Nanobody meets PurS: a residue-by-residue walk along the interface

The target is PurS, a subunit of the bacterial phosphoribosylformylglycinamidine synthase, which works in purine synthesis. The binder is a nanobody of 116 residues. No binding was measured for anything described here: the structures and the effects of every mutation are all computed.

Target sequence: MPHFRTGVIVMLQRPILDVQGNTVEQALHAIGFEMMHNVRIGKYIELELEAESAQRARELIEDACRQLLANPVIEEYHIARLEEVPTPELAP
Starting nanobody: QVQLQESGGGLVQAGGSLRLSCVASGRTISDDFTVWFRQAPGKERKFVAAIIFGITVYAESVKGRFTISRDNAKNTVHLQMNSLKPEDTAVYYCHSADEDKNEEYWGKGTQVTVSS

Co-folded model of the target and the binder:
Amino acid sequence: MPHFRTGVIVMLQRPILDVQGNTVEQALHAIGFEMMHNVRIGKYIELELEAESAQRARELIEDACRQLLANPVIEEYHIARLEEVPTPELAP
Amino acid sequence: QVQLQESGGGLVQAGGSLRLSCVASGRTISDDFTVWFRQAPGKERKFVAAIIFGITVYAESVKGRFTISRDNAKNTVHLQMNSLKPEDTAVYYCHSADEDKNEEYWGKGTQVTVSS
């Protein structure tokens, strides 16, 4: 069965104030980076999966995002990478 | 419900020291970003010091005089204030920002007054 590697970006939805991002922004200003604005913090999640095809892999990843990886009330997700990778080598 | 309570403020002569504490109840704040702000009468609230990403950050006006630290066992953040100046007179507020609910919490503040 084909192996895939994916990277998923999870961020707060754009209208939502990122409280930790705002805190980082204020700290950056305090240490001399006043030109930096609109700081937002997210997660980058990497995982591997077996699937019959790239399309099936995408469906499984999106299901995982909807059920666990992203909070649909306040977050959005984006599949940044999806690539087929070699099956792990077996000993001779 | 999360509550933050500051303590340790008071009246002190210039050159003196105070140690502020911010105690959290209702949740563990060990992974939260924690900030001390201060507000002088008629002025905007200003950043003083923070623990962000496990790193301590200081406003230039307090660098070398103030030290922020965290005691996870007591769910407490401290601000050690040395070499106090009249310009440090303000209400000091503790602030906590969490990631998983994207919420922030504020204490009610503690008054620090530094006399000449």
């Amino acid at each position: 069965m084909p192996h895939f590697r994916t990277g998923v970006i999870v961020m707060l939805q754009r209208p939502i104030l990122d409280v930790q991002g705002n805190t980082v922004e204020q700290a950056l200003h305090a240490i001399g980076f006043e030109m930096m604005h609109n700081v937002r913090i997210g997660k980058y999640i990497e995982l591997e999966l077996e699937a019959e095809s790239a399309q099936r892999a995408r469906e499984l990843i999106e299901d995982a995002c909807r059920q666990l990886l992203a909070n649909p009330v306040i977050e959005e997700y984006h599949i940044a990478r999806l690539e087929e990778v070699p099956t792990p080598e077996l000993a001779p | 419900q999360v509550q933050l309570q500051e303590s340790g403020g008071g009246l002190v002569q210039a050159g003196g020291s105070l140690r502020l504490s911010c105690v959290a109840s209702g949740r563990t704040i060990s992974d939260d970003f924690t900030v001390w702000f201060r507000q002088a009468p008629g002025k905007e609230r200003k950043f003083v010091a923070a623990i962000i990403f496990g790193i301590t950050v200081y406003a230039e006006s307090v660098k070398g005089r103030f030290t922020i630290s965290r005691d996870n066992a007591k769910n407490t953040v401290h601000l050690q204030m040395n070499s106090l100046k009249p310009e440090d007179t303000a209400v000091y507020y503790c602030h906590s920002a969490d990631e998983d609910k994207n919420e922030e919490y504020w204490g009610k503040g503690t008054q620090v007054t530094v006399s000449s």

Residues are numbered sequentially along each chain, so the nanobody numbers may differ from standard antibody schemes. In the starting model, the nanobody sits mainly against a target helix running from V19 to I31. F33 in CDR1 touches Q20, T23, V24 and I41. From CDR2, I52 reaches T23 and V24, F53 reaches V24, and V57 reaches A27. Two framework residues join in, F37 on Q26 and F47 on Q26, A27 and A30. CDR3 covers the near end of the helix: A97 packs against V19 and Q20 and its backbone hydrogen-bonds to Q20, E99 lies on Q20, and E104 lies on V19. N102 packs against L12 and V19, while its side chain hydrogen-bonds to the backbone of L17 and V19. Each step below is compared with the reference, the best design so far.

The first step pairs F33W in CDR1 with E99K in CDR3. Carrying F33W/E99K, the complex with the target is predicted to be less stable than the reference. F33 and E99 both rest on the target's Q20, but the model gives no reliable placement for their replacements. One plausible problem is charge, since K99 would put a positive group near the target's K43. The starting design remains the reference.

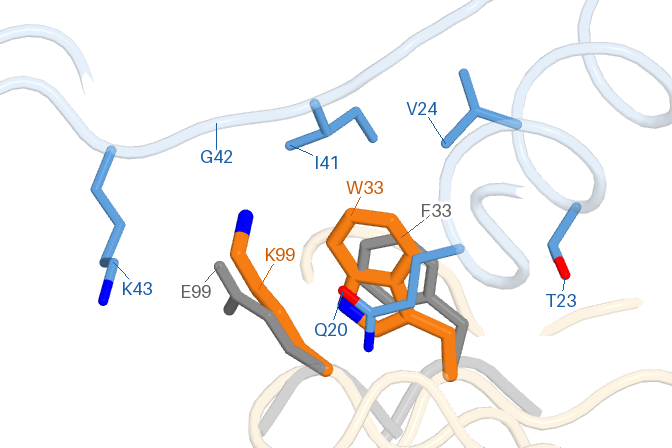
Close-up of F33W and E99K, with the old side chains gray, the new ones orange and target residues including Q20, T23, V24 and K43 in blue. Here and below, any dashes link polar atoms that lie close in one sampled model; the text goes by what most predictions agree on, which may be fewer bonds.

Next come three CDR3 mutations. A97S/N102R/E103Q, compared with the reference, is predicted to reduce affinity for the target. A97 and N102 both make packing and hydrogen-bond contacts, whereas E103 only grazes the target's V19. The new interface can't be read with confidence. Arginine is longer than asparagine and charged, so it may not fit the place where N102 meets L12 and V19. The reference is unchanged.

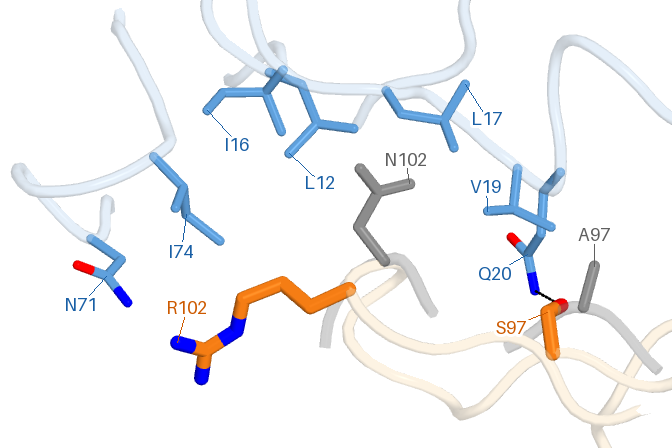
Close-up of N102R and A97S beside target residues L12, L17, V19 and Q20.

The third step trims V57 in CDR2 and changes E99 again. If the binder is given V57A/E99V, it will likely bind the target much worse. In the reference, V57 packs against the target's A27 and E99 against Q20; where the new side chains go is uncertain. Alanine is smaller than valine, so it may cover A27 less well, though the pair doesn't show which mutation matters more. The starting design stays in place.

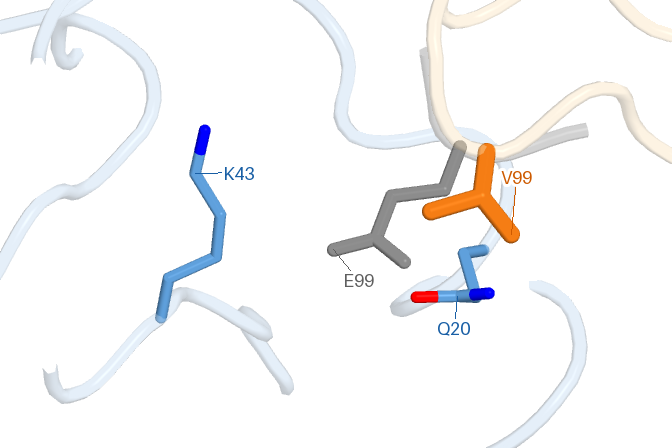
Close-up of E99V beside target residues Q20 and K43.

Two CDR2 positions change in the fourth step. Introducing F53Y/A59Q into the binder is predicted to lower its affinity for the target. F53 sits on the target's V24, and A59 lightly touches A30. The variant's pose is too unsure to compare contact by contact. Both mutations add polar groups beside nonpolar target side chains, which may cost more than it gives. The reference holds.

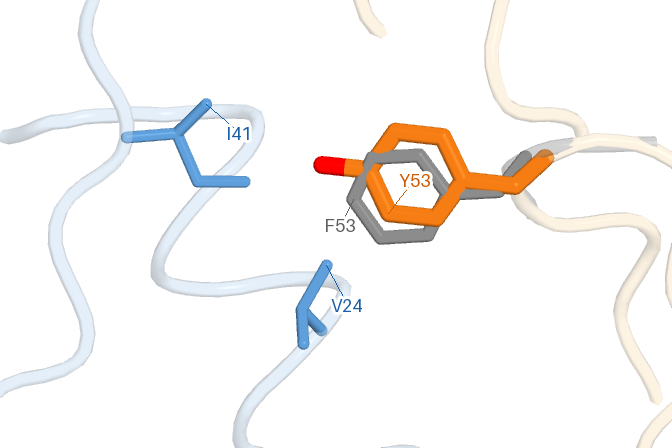
Close-up of F53Y beside target residues V24 and I41.

The fifth step returns to CDR1. Carrying F33I/V35S, the complex with the target is predicted to be more stable than the reference. I33 keeps Q20 and T23 but gives up V24 and I41, while S35, like V35 before it, only brushes T23. Nearby, F53 moves from V24 to I41, I52 loses T23 but keeps V24, and E99 loosens its hold on Q20. The contacts are fewer overall, so they don't explain the gain. This variant becomes the reference.

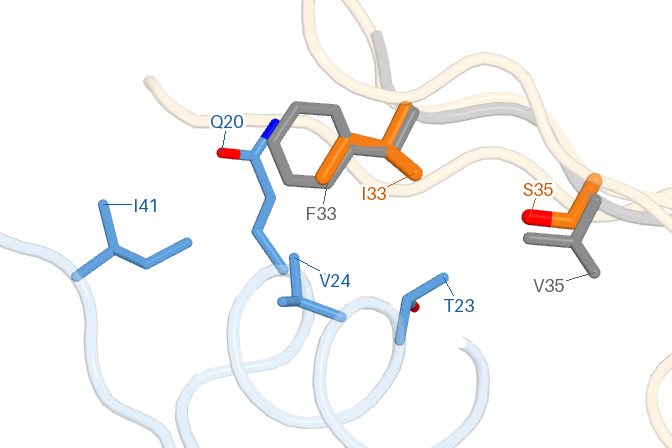
Close-up of F33I and V35S beside target residues Q20, T23, V24 and I41.

Now I52 in CDR2 and N102 in CDR3 change together. I52L/N102H, compared with the reference, is predicted to reduce affinity for the target greatly. I52 packs on the target's V24, and N102 combines packing on L12 and V19 with its side-chain hydrogen bonds to the backbone of L17 and V19. No dependable new contacts can be given. Histidine differs from asparagine in size and shape, so those hydrogen bonds may be lost. The I33/S35 design stays the reference.

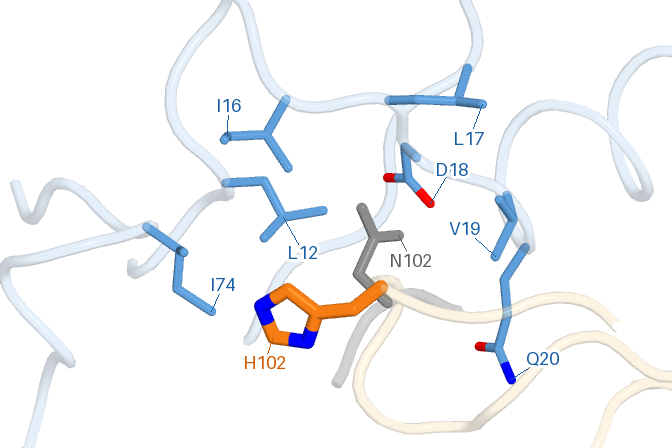
Close-up of N102H beside target residues L12, L17, D18 and V19.

The seventh step changes one CDR2 residue and two in CDR3. If the binder is given A59V/E99Y/E103R, it will likely bind the target better. V59 now packs against A30, which A59 only touched. Y99 packs against Q20, I41, G42 and K43, where E99 had made only slight contact with Q20 and K43. R103 still just grazes V19, and F47 regains Q26. Tyrosine's broad aromatic ring probably helps to cover this patch, although the three mutations aren't separated. All three are carried forward in the new reference.

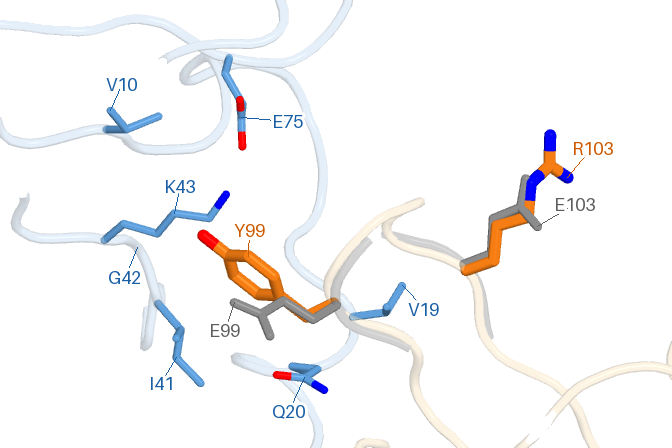
Close-up of E99Y and E103R beside target residues V19, Q20, I41, G42 and K43.

T28 in CDR1 and K101 in CDR3 both start without a steady contact. Introducing T28S/K101E into the binder is predicted to raise its affinity for the target. S28 still has no steady contact, and E101 makes only a light one with the target's I74. So little changes at the interface that the contacts offer no real explanation. The design with S28 and E101 becomes the reference.

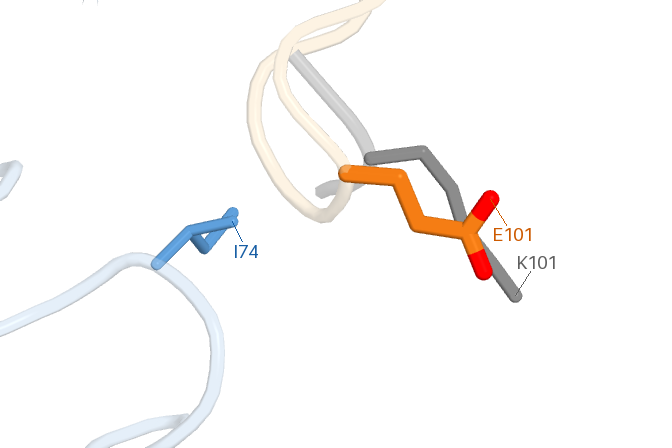
Close-up of K101E beside target residue I74.

Next, I33 and R103 are replaced. Carrying I33D/R103L, the complex with the target is predicted to be much less stable than the reference. I33 packs against the target's Q20 and T23, whereas R103 only skims V19. The model leaves the altered contacts unresolved. Aspartate puts a negative charge where a nonpolar side chain had packed, a likely penalty. The reference keeps I33 and R103.

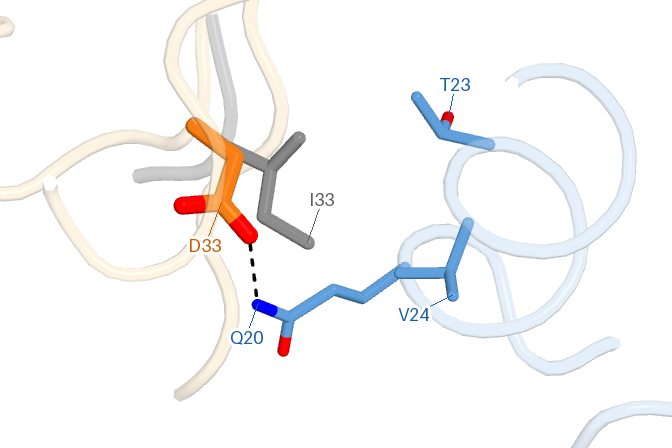
Close-up of I33D beside target residues Q20, T23 and V24.

In CDR2, I52 and Y58 change together. I52G/Y58N, compared with the reference, is predicted to reduce affinity for the target strongly. I52 had packed on V24, and G52 has no steady contact at all. N58 keeps the same light touch on A30 and I31 that Y58 had. Glycine has no side chain to fill the space, which probably accounts for much of the loss. The reference does not move.

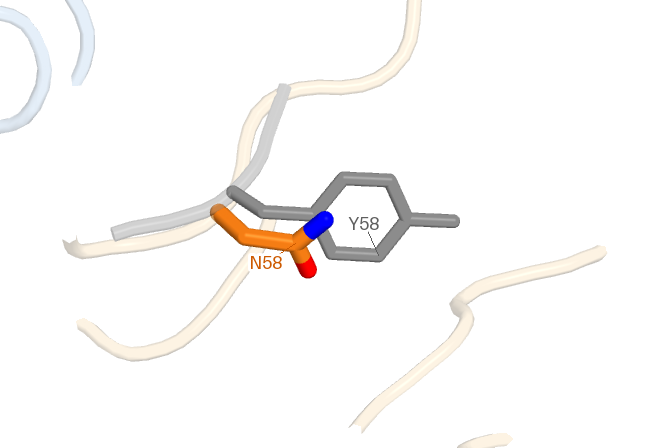
Close-up of Y58N, with no target residue close enough to be drawn.

The eleventh step combines a CDR1 mutation with two in CDR3. If the binder is given D32N/Y99E/E104K, it will likely bind the target far worse. D32 lightly touches Q20, Y99 spans Q20, I41, G42 and K43, and E104 packs on V19. The new arrangement is not predicted clearly. Y99E takes away the aromatic ring, a plausible cause, but D32N and E104K may contribute too. The reference stands.

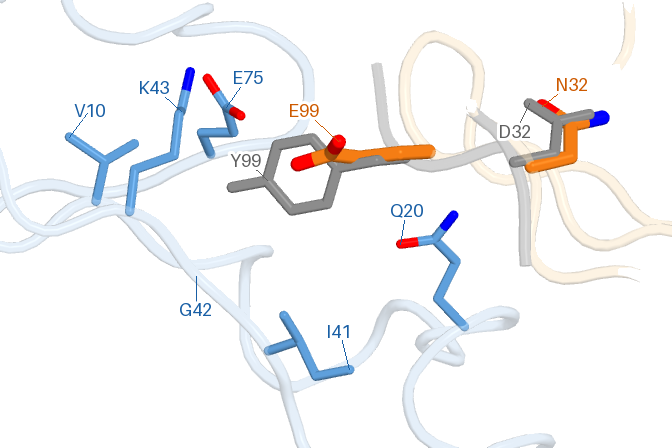
Close-up of Y99E and D32N beside target residues Q20, I41, G42 and K43.

Three more CDR3 positions now change at once. Introducing D98M/D100Y/E104W into the binder is predicted to lower its affinity for the target by a wide margin. D98 brushes V19 and Q20, D100 brushes N71 and I74, and E104 packs on V19. Their replacements have no trustworthy placement. All three are larger than the aspartates and glutamate they replace, so crowding is possible. None of them is kept.

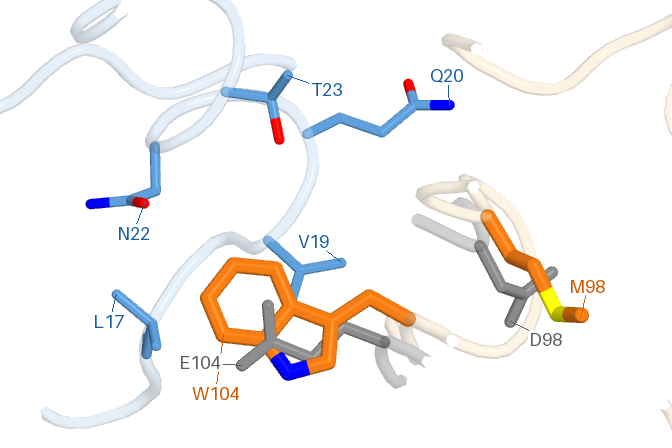
Close-up of E104W and D98M beside target residues L17, V19 and Q20.

The next step puts aromatic residues at V59 and E104. Carrying V59Y/E104F, the complex with the target is predicted to be far less stable than the reference. Y59 still packs on A30 and F104 still packs on V19, but V57 loses its contact with A27. The larger Y59 may disturb its surroundings in CDR2. The reference retains V59 and E104.

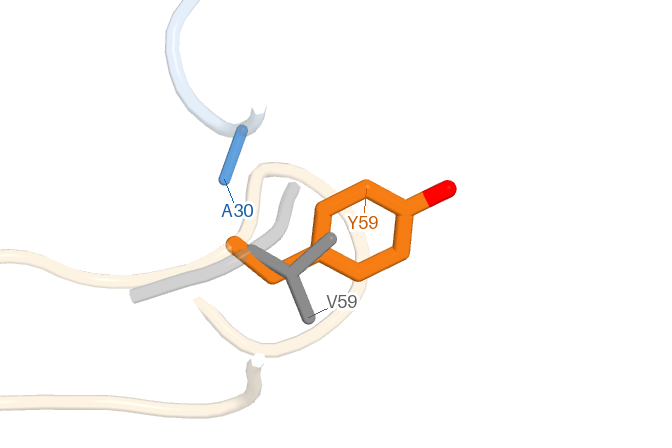
Close-up of V59Y beside target residue A30.

E104F appears again, now with D32T and R103L. D32T/R103L/E104F, compared with the reference, is predicted to reduce affinity for the target by a large amount. T32 still touches Q20, L103 still grazes V19, F104 still packs on V19, and F53 even gains V24. Nothing in these contacts accounts for the drop. The reference is the same as before.

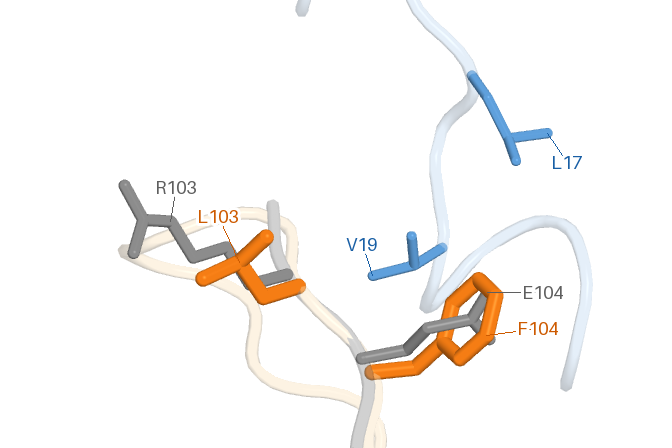
Close-up of E104F and R103L beside target residues L17 and V19.

D32 and Y99 change in the fifteenth step. If the binder is given D32W/Y99I, it will likely bind the target much worse. W32 makes the same light contact with Q20 as D32. I99 keeps Q20 but loses I41, G42 and K43, and V57 comes away from A27. Isoleucine is nonpolar but lacks tyrosine's ring, so it probably covers less of the patch. Y99 stays in the reference.

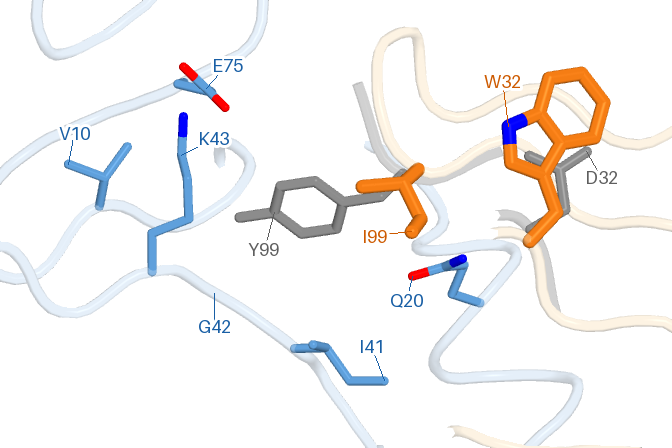
Close-up of Y99I and D32W beside target residues Q20, I41, G42 and K43.

Next, I52 and Y58 in CDR2 change along with Y99. Introducing I52M/Y58F/Y99N into the binder is predicted to lower its affinity for the target. M52 holds V24 and adds A27, F58 touches only I31, and N99 barely reaches Q20. F53 gains V24 and the backbone of D98 gains a hydrogen bond to Q20, but V57 loses A27. The small, polar N99 can't replace the tyrosine's coverage, which may outweigh the gains. The reference is kept.

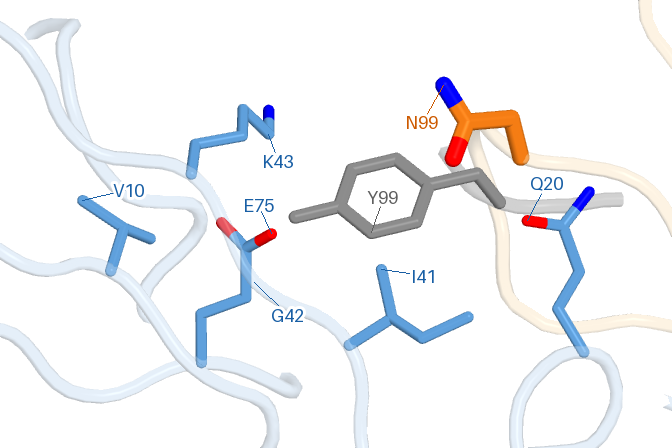
Close-up of Y99N beside target residues Q20, I41, G42 and K43.

Another step puts arginine at I33 and alters two CDR3 aspartates. Carrying I33R/D98Q/D100P, the complex with the target is predicted to be much less stable than the reference. I33 packs on Q20 and T23, while D98 and D100 make only light contacts. The variant's own contacts remain unclear. A long, charged arginine is a poor stand-in for a compact nonpolar side chain, which may explain part of the drop. I33, D98 and D100 remain.

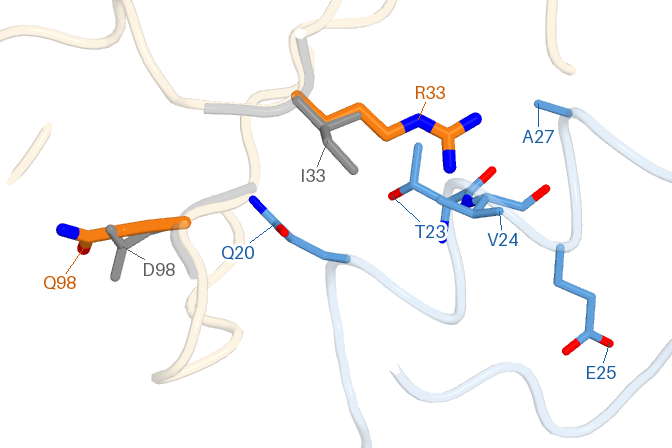
Close-up of I33R and D98Q, with the variant laid onto the earlier design's pose, beside target residues Q20, T23, V24 and A27.

D98Y and Y99R sit side by side in CDR3. D98Y/Y99R, compared with the reference, is predicted to reduce affinity for the target. R99 forms a salt bridge with the target's E75 and its side chain hydrogen-bonds to the backbone of I41, but the packing of Y99 is gone. Y98 touches V19 and Q20 just as D98 did. D32 gains a hydrogen bond to Q20 and H95 packs on T23, while V57 loses A27 and A97 loses V19. The new polar contacts may not repay the lost packing. The reference remains in place.

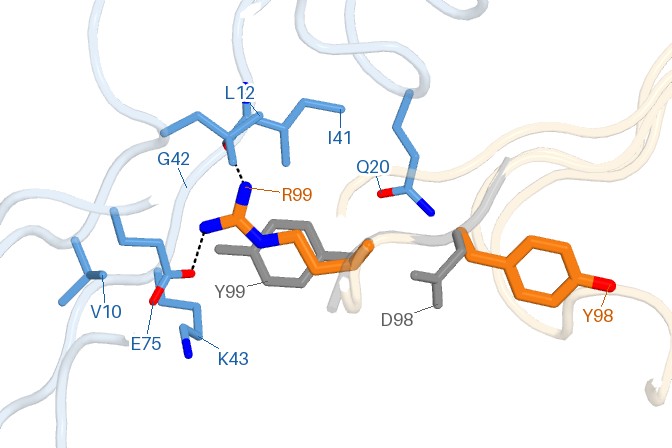
Close-up of Y99R and D98Y beside target residues Q20, I41, G42, K43 and E75.

That leaves the design from the eighth step as the overall best, predicted to bind far better than the starting one. It carries T28S, F33I, V35S, A59V, E99Y, K101E and E103R.

Final nanobody: QVQLQESGGGLVQAGGSLRLSCVASGRSISDDITSWFRQAPGKERKFVAAIIFGITVYVESVKGRFTISRDNAKNTVHLQMNSLKPEDTAVYYCHSADYDENREYWGKGTQVTVSS

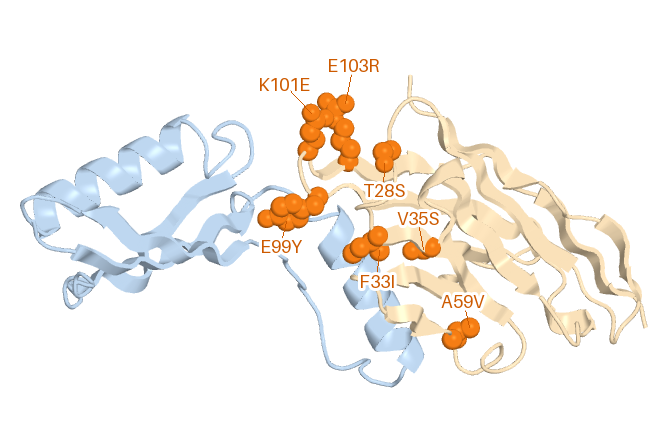
The whole final complex, with the target pale blue, the binder pale orange and the side chains that differ from the start shown as orange spheres.

What does this face of PurS want from a binder? The predictions favor a mostly nonpolar surface along the helix. At position 33, isoleucine on Q20 and T23 does best; tryptophan, aspartate and arginine all appear in weaker variants. At 52, isoleucine on V24 is favored over leucine, glycine and methionine, though each was tried alongside other mutations. Valine suits 57 and 59, facing A27 and A30, while glutamine or tyrosine at 59 comes with a loss. F53, F37 and F47 complete this side, and F53Y offers no sign of improvement.

In CDR3, position 99 wants a broad aromatic side chain. Tyrosine covers Q20, I41, G42 and K43, and lysine, valine, glutamate, isoleucine, asparagine and arginine all occur in variants predicted to be weaker. N102 is best kept for its pairing of packing and hydrogen bonds, as is A97 for its close fit on V19 and Q20. E104 is also worth keeping: lysine, tryptophan and phenylalanine all accompany large predicted losses, even where phenylalanine still packs on V19. Because nearly every mutation came with others, these are leanings, not isolated effects. The things to avoid are charge at 33, a missing side chain at 52, and trading the ring at 99 for a smaller or charged group.